A binder for this site on 3beta-hydroxysteroid dehydrogenase 1 from Eggerthella lenta faces a mixed chemical problem. Acidic side chains that favor water lie beside alanines, valines and phenylalanines that favor burial, on a surface built from helices and strands. The binder, an 84-residue miniprotein with two helices, has to accommodate both kinds of chemistry. All structures and binding effects described here come from prediction, and none has been measured.

The target sequence is: MYDDLKGKTVVVTGSSKGLGAAMARRFGAEGMNVVANYRSDEEGARETVRAIEEAGGAAAAVQADVSKNECVDALFDAAMFSFGGVDIWVNNAGIEVASPSDRKSIEEWQRVIDVNLTGVFAGCRRAIDHFLDRKMPGVIINLSSVHEIIPWPHFADYAASKAGVGMLTKTLALEYADRGIRVNAIAPGAMNTPINAEKFADPEARAATERLIPMGYVGAPEDVAAAAAWLASDQASYVTGTTLFVDGGMTLYPGFQFGQG

The starting binder sequence is: MSKKKGLSKKEKKKEKEINKKIARSLIVFKAVIDILERRLKKLKKKADKGDDVDPKEVIKYAKLAIRLIIAILKFIEFVKKNLG

Co-folded model of the target and the binder:
């Protein structure tokens, strides 16, 4: 528990399920006001809000497509109206669609870039403008991926977008460090989320994924939520411009783990 | 035809901007209405059980409701001016 988080307001994009819901619930458990954004899964976002409120927190569900700047502005307005401020902005909304690069249309590419990169920049920009206008400190956390640095065939758009998020994070952290604005990324590895539930129910698919993870098991969304809470807190006050890998060692070349090669 | 006959390029741009402002306002109203519904229901449950009801919380949500009403009245004026 981080006492300095109590009473602060956090926006978490893509909060209807998975990592976003877990982070939103953790921030709620820290005593924060939580704005849980969703695009299309209203029932998932309502469940996230219900879980936060049952744990004694305050929350609002807000529909917005983060790929559209006016919708990011509306999301910010809803946070201001509902809770009177924004202290922390978490860019978690993202999409991925597998398609061989030679068959991936420019429209498919552009959609992934619009959500995973443009939407992250729009969120960052809106939050920074607010922090500068109020002359206040602020925190931004960008959800990246191990594919920020690990190539991923069939996901050229996704990997490019996450590498872009990594450099965007460093750039904004450097640009605004002297204004008390910290900007960091979290790069998850393989996680037990509802989207992956069917895949990981298959023992062969689970084992194949676990072989890519030096710690030997798939992470829980709560592992990412714990990292997010720390990065948001004053206990991370000297941490800016970094990508924190929460991946069980996936980025460390698992093929060499037992002295192979 | 997808274009409305008789509207200039400037008039179409203005209509698009008005529609964006309407959509933006409705997003905010929905979020706040949902908050008020849930929180007031919770407070009513506490009162019905005879549990302590925090006066600061009652005042907080009453103030939020008043702010929402004011925002809706301004929105009605905006709609009448630009689409009426």
């Amino acid at each position: 528990m981080y006492d300095d988080l109590k009473g602060k307001t956090v926006v978490v994009t893509g909060s209807s399920k998975g990592l976003g819901a877990a982070m939103a619930r953790r921030f709620g458990a820290e005593g924060m006001n939580v704005v849980a954004n969703y695009r299309s899964d209203e029932e998932g976002a309502r469940e996230t809000v219900r879980a936060i409120e049952e744990a004694g927190g305050a929350a609002a569900a807000v529909q917005a497509d983060v790929s559209k700047n006016e919708c990011v502005d509306a999301l910010f307005d809803a946070a201001m109206f509902s809770f009177g401020g924004v202290d922390i902005w978490v860019n978690n909304a993202g999409i991925e669609v597998a398609s061989p690069s030679d068959r991936k249309s420019i429209e498919e590419w552009q959609r992934v870039i619009d959500v995973n990169l443009t939407g992250v920049f729009a969120g960052c920009r809106r939050a920074i403008d607010h922090f500068l206008d109020r002359k206040m400190p602020g925190v931004i956390i960008n959800l990246s991926s191990v594919h920020e640095i690990i190539p991923w065939p069939h996901f050229a758009d996704y990997a490019a977008s996450k590498a872009g998020v990594g450099m965007l994070t460093k750039t904004l952290a450097l640009e605004y460090a002297d204004r008390g604005i910290r900007v960091n990324a979290i790069a998850p590895g393989a996680m037990n989320t509802p989207i992956n539930a069917e895949k990981f129910a298959d023992p062969e698919a689970r084992a194949a994924t676990e072989r890519l993870i030096p710690m030997g098991y798939v992470g829980a969304p709560e592992d990412v939520a714990a990292a997010a809470a720390w990065l948001a807190s004053d206990q991370a006050s000297y941490v800016t411009g970094t990508t924190l890998f929460v991946d069980g060692g996936m980025t460390l070349y698992p093929g060499f783990q037992f002295g192979q090669g | 035809m997808s274009k409305k006959k008789g509207l200039s390029k400037k008039e179409k741009k203005k209509e698009k901007e008005i529609n964006k402002k309407i959509a933006r306002s409705l997003i905010v109203f929905k979020a706040v209405i949902d908050i008020l519904e849930r929180r007031l229901k919770k407070l009513k449950k506490k009162a019905d059980k005879g549990d302590d009801v925090d006066p600061k919380e009652v005042i907080k949500y009453a103030k939020l409701a008043i702010r929402l009403i004011i925002a809706i009245l301004k929105f009605i004026e905006f709609v009448k001016k630009n689409l009426g």

Each mutant is made from, and compared with, the current lead, the best design up to that point. Replacements are always in the binder.

## Position 67

What happens when Arg67 to Leu is made in the second helix? The predicted effect is negative. Arginine lies against the target's Phe81 and hydrogen-bonds to its backbone. Leucine keeps the nonpolar contact but has no side-chain donor, so the missing hydrogen bond is the likely cost.

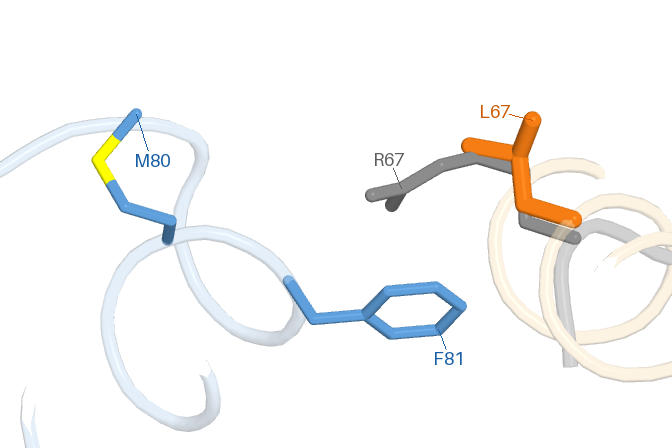
Arg67 to Leu is shown with the old side chain in gray, the new one in orange, and the target's Met80 and Phe81 in blue. The close-ups each come from a single predicted structure, whose polar contacts are dashed; some don't hold up in repeat predictions, and the text doesn't count them.

## Positions 24 and 71

How does the binder respond to Arg24 to Gln together with Ala71 to Leu? The pair is strongly disfavored by the calculation. In the current lead, Arg24 of the first helix rests on the target's Asp73 and Ala74 and forms a salt bridge with Asp77, while Ala71 touches target Phe81. Glutamine gives up the charge and leucine adds bulk, but the mutant cannot be placed reliably on the target, and the two effects cannot be separated.

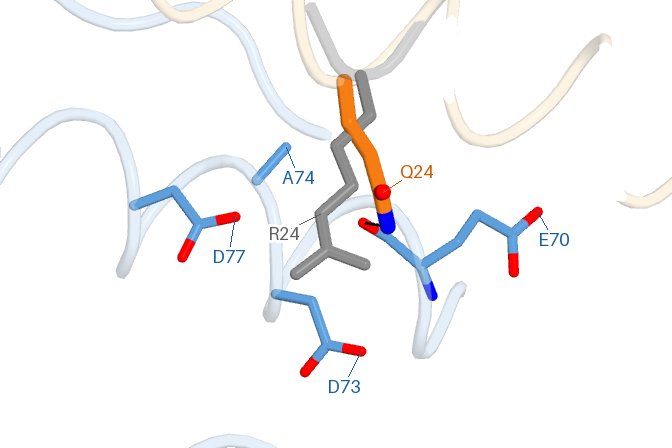
Arg24 to Gln is shown near the target's Glu70, Asp73, Ala74 and Asp77.

## Positions 5 and 43

What follows from Lys5 to Glu with Leu43 to Ile? The predicted effect is neutral. Neither position, one in a loop and one in the first helix, makes lasting contact with the target before or after, which probably explains why even a charge reversal passes unnoticed.

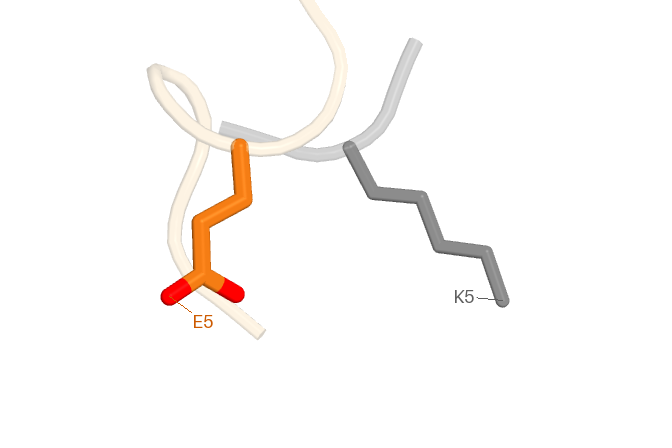
Lys5 to Glu is shown, with no target residue near enough to draw.

## Positions 38 and 67

How do Arg38 to Ser and Arg67 to Met fare together? They are computed to be highly unfavorable. Arg38, in the first helix, lies across the target's Val49 and Glu53, pairs with the Glu53 charge and hydrogen-bonds to the backbone of Ala59. Serine is much shorter, and methionine cannot supply Arg67's hydrogen bond. No dependable binding arrangement emerges, and either replacement could be responsible.

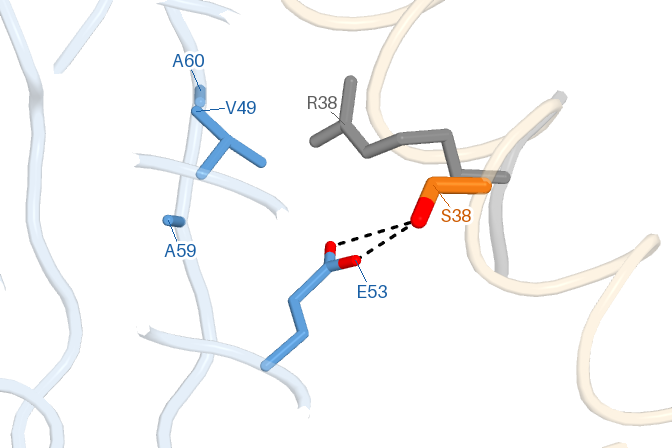
Arg38 to Ser is shown with the target's Val49, Glu53, Ala59 and Ala60.

## Position 71

What does Ala71 to Leu do by itself? It is disfavored by the calculation. Both side chains touch the target's Phe81, so the contacts alone do not explain the loss, though leucine may crowd the ring. The penalty is smaller than when Arg24 to Gln accompanies it, suggesting that the glutamine adds a cost in that pair.

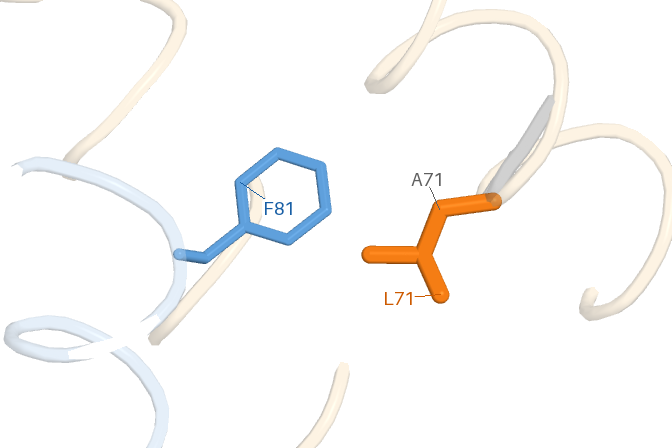
Ala71 to Leu is shown beside the target's Phe81.

## Positions 24 and 68

What comes of Arg24 to Lys combined with Leu68 to Gln? The predicted effect is strongly negative. Lysine keeps the positive charge near the target's Asp77 but lacks arginine's broad, flat end group. Glutamine puts a polar amide where Leu68, in the second helix, meets target Phe81. The modelled complex becomes too uncertain to show which matters more.

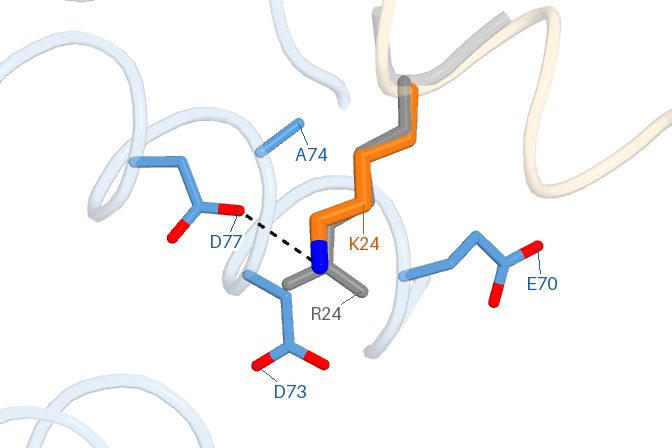
Arg24 to Lys is shown near the target's Glu70, Asp73, Ala74 and Asp77.

## Position 35

How does Ile35 to Phe, in the first helix, affect the design? It is favored by the calculation and becomes the current lead. Isoleucine touches the target's Ala60 and Ser82, and the larger ring keeps both while reaching Ala59 and Phe83. It appears to fill more of the nonpolar space between a target strand and helix.

Nearby, binder Val28 gains contact with target Ala74, and binder Ala31 with target Val62. Binder Arg39 loses its salt bridge to target Glu53, apparently an affordable trade.

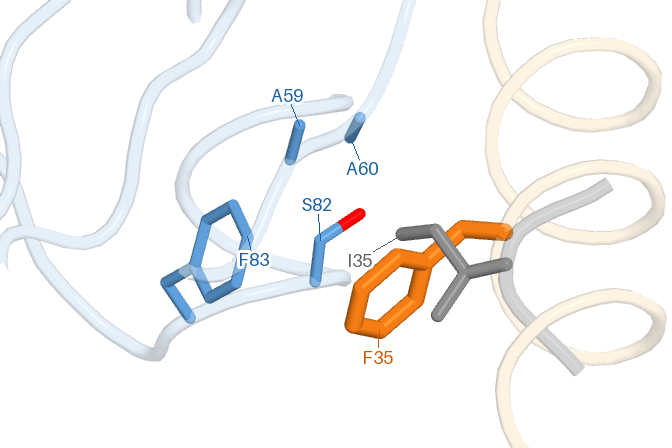
Ile35 to Phe is shown among the target's Ala59, Ala60, Ser82 and Phe83.

## Positions 64 and 67

What results from Leu64 to Glu with Arg67 to Leu? The mutant is computed to be very unfavorable. Leu64, in the second helix, sits against the target's Phe81, whereas glutamate only grazes Phe81 and Ser82. Leu67 again touches the ring without the backbone hydrogen bond. That replacement alone cost less in the starting design, so a carboxylate beside the aromatic ring probably adds to the penalty.

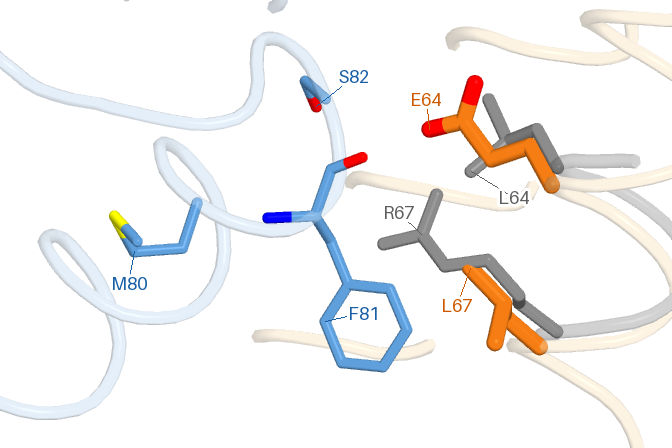
Arg67 to Leu and Leu64 to Glu are shown with the target's Met80, Phe81 and Ser82.

## Positions 32 and 38

Where do Val32 to Pro and Arg38 to Leu take the design? The calculation disfavors them heavily. Val32 touches the target's Phe81 from within the first helix, which proline is liable to distort because it lacks a backbone amide hydrogen. Leucine cannot reproduce Arg38's polar bonds to target Glu53 and Ala59. With no trustworthy model of the complex, both explanations remain open.

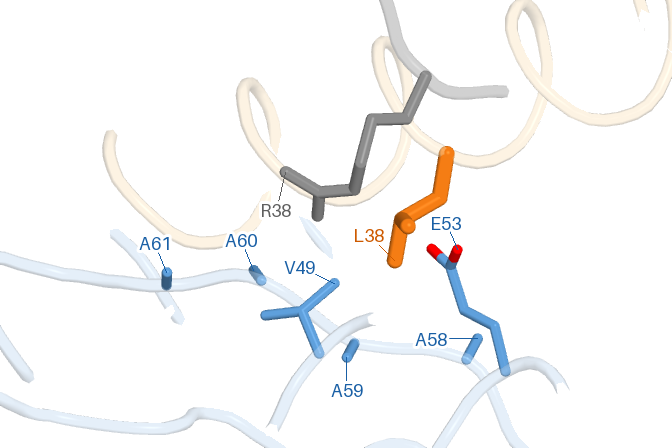
Arg38 to Leu, overlaid on the earlier design's pose, is shown near the target's Val49, Glu53 and Ala58 through Ala61.

## Positions 28 and 68

What is the effect of Val28 to Gly plus Leu68 to Lys? It is predicted to be sharply negative. Glycine removes a side chain that rests on the target's Ala74 and Asp77, and it tends to loosen helices. Lysine brings a charge to the nonpolar contact with target Phe81. Either could hurt, and the mutant's position on the target is left unresolved.

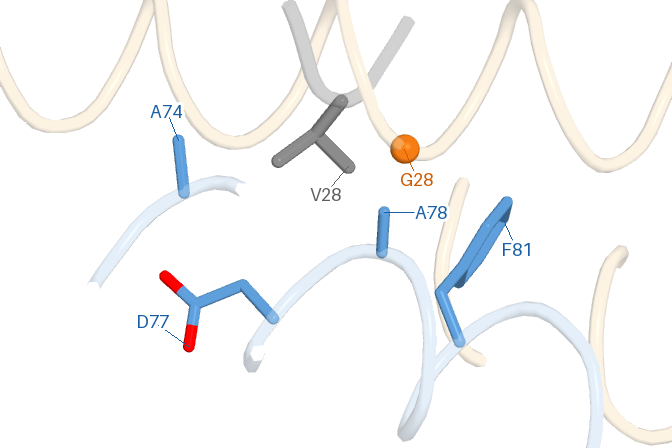
Val28 to Gly is shown with the target's Ala74, Asp77, Ala78 and Phe81.

## Position 68

How does Leu68 to Gln perform alone? It is computed to be unfavorable. Leucine sits snugly against the target's Phe81, while glutamine scarcely meets it. The ring seems to prefer a hydrocarbon neighbor here, which may also account for part of the losses in the pairs that put glutamine or lysine at this position.

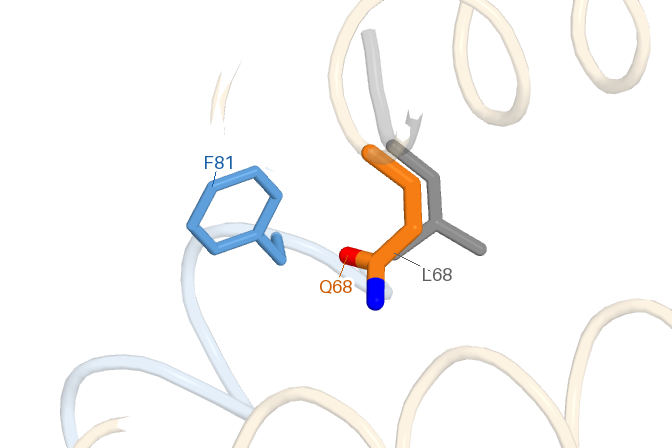
Leu68 to Gln is shown beside the target's Phe81.

## Position 31

What does Ala31 to Leu bring to the first helix? Its predicted effect is severely negative. Alanine's methyl group touches the target's Val62, and with leucine no convincing complex is found. The likely reason is that the helix approaches the target too closely here to admit three more carbons.

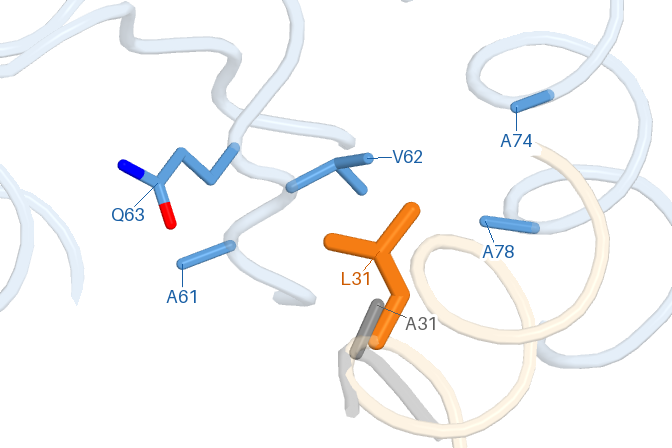
Ala31 to Leu, overlaid on the earlier design's pose, is shown with the target's Ala61, Val62, Gln63, Ala74 and Ala78.

## Positions 34 and 42

How do Asp34 to Glu and Lys42 to Ile, both in the first helix, work together? They are computed to be favorable, and both pass into the current lead. Glu34, like the aspartate, remains near the like-charged Glu42 of the target. Binder Lys42 only brushes target Glu53, whereas isoleucine settles against it, presumably along its carbon stem.

Binder Arg38 also gains packing against target Glu53, and binder Arg39 gains a hydrogen bond to the backbone of target Gly57. A closer fit in this region could explain the gain, but neither replacement is tested alone.

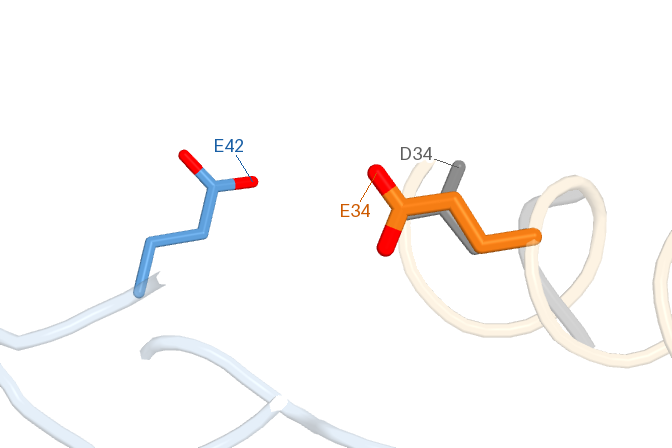
Asp34 to Glu is shown near the target's Glu42.

## Threonine at 28, lysine at 68

What happens with Val28 to Thr and Leu68 to Lys? This mutant is strongly disfavored by the calculation. Val28 now touches the target's Ala74, Asp77, Ala78 and Phe81. Threonine hydrogen-bonds to the Ala74 backbone and keeps Asp77 and Ala78, but loses Phe81, which Lys68 also hardly reaches. The new hydrogen bond apparently cannot make up for uncovering the ring at two positions.

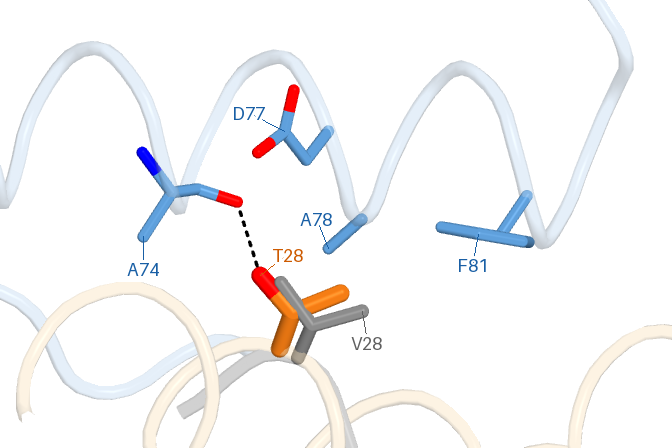
Val28 to Thr is shown with the target's Ala74, Asp77, Ala78 and Phe81.

## Positions 38 and 39

What do Arg38 to Ile and Arg39 to Tyr produce? The predicted effect is large and negative. Isoleucine cannot make Arg38's polar bonds, and tyrosine displaces an arginine that touches the target's Ala58 and hydrogen-bonds to the Gly57 backbone. The pair also removes two positive charges near an acidic surface. No reliable bound structure is available to apportion the loss.

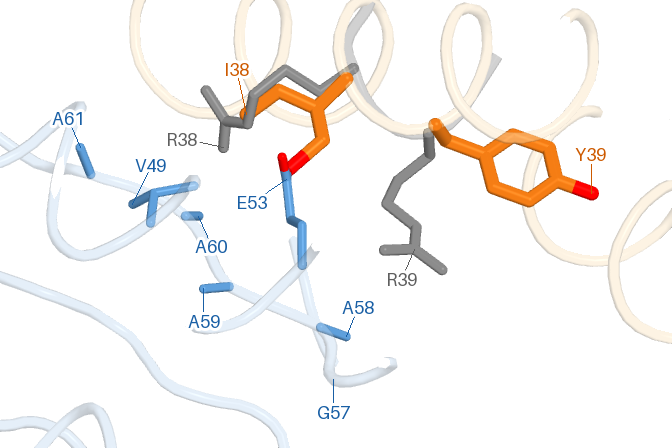
Arg38 to Ile and Arg39 to Tyr are shown with the target's Val49, Glu53 and Gly57 through Ala61.

## Positions 38 and 56

How does Arg38 to Ser fare alongside Lys56 to Asn? The calculation is essentially indifferent, and the current lead stands. Serine gives up arginine's contacts with the target's Val49 and Ala59 and exchanges the Glu53 salt bridge for a hydrogen bond. Position 56, in the second helix, has no persistent target contact either way. Arg38 therefore seems dispensable in this design, and the earlier losses involving it may reflect the partner replacements, the nonpolar substitutes or the different background.

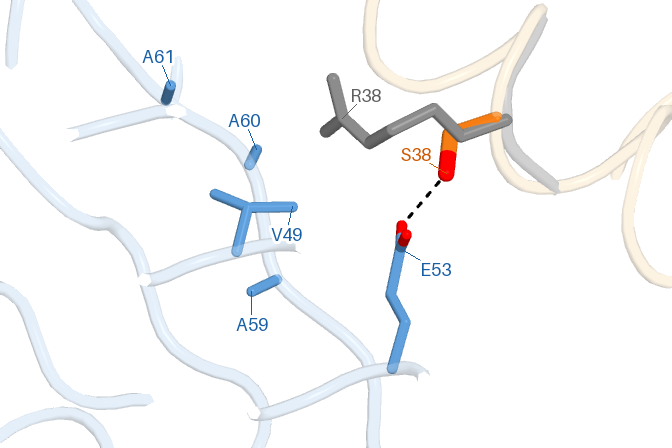
Arg38 to Ser is shown with the target's Val49, Glu53, Ala59, Ala60 and Ala61.

## Positions 1 and 83

What changes with Met1 to Ser and Leu83 to Val? The pair is computed to be neutral. Both positions lie at the ends of the binder chain, and neither holds a contact with the target before or after.

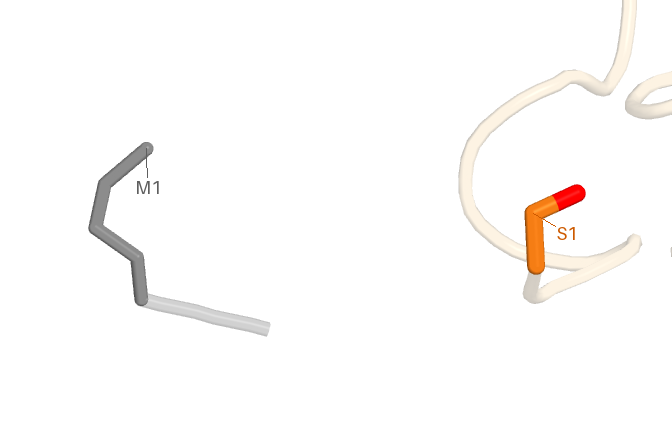
Met1 to Ser is shown with the old binder overlaid on the new pose and no target residue near enough to draw.

## What the target asks of a binder

The best design carries Ile35 to Phe, Asp34 to Glu and Lys42 to Ile. It is strongly favored over the start by the calculation, and its interface is modelled with confidence.

Its sequence is: MSKKKGLSKKEKKKEKEINKKIARSLIVFKAVIEFLERRLKILKKKADKGDDVDPKEVIKYAKLAIRLIIAILKFIEFVKKNLG

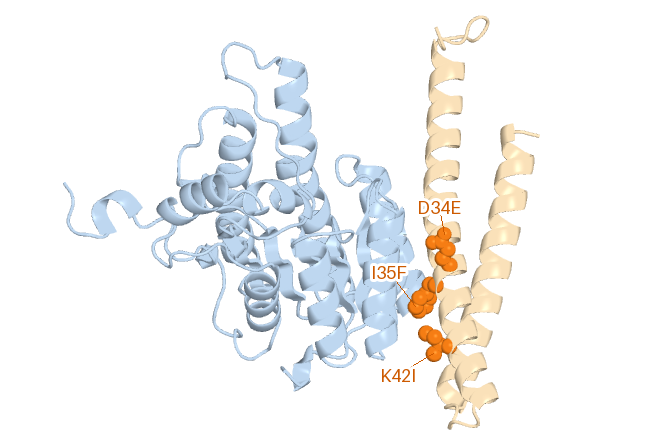
The final complex is shown with the target in pale blue, the binder in pale orange, and side chains that differ from the start as orange spheres.

The predictions favor a close, largely nonpolar enclosure of the target's Phe81, provided by binder Val28, Val32, Leu64, Leu68 and Ala71, with Arg67 adding a hydrogen bond to the target backbone. They favor matching size to the space available: a phenylalanine ring at binder position 35, but alanine over leucine at 31 and 71.

Around this center, binder Arg24 lies on the target's Asp73 and Ala74, Lys30 pairs with target Glu42, and Arg39 bonds to the backbone of target Gly57. These are reasonable to keep, although none is tested alone. Glu34 and Ile42 are favored as a pair, and position 38 accepts arginine or, in the improved design, serine, both able to bond to target Glu53.

The predictions argue against polar or charged substitutes for the nonpolar residues around target Phe81, against losing the hydrogen bond from binder Arg67, and against added bulk at the two alanines. Proline and glycine in the contacting helix also look risky, though they appear only in pairs. The replacements tried away from the interface make little computed difference.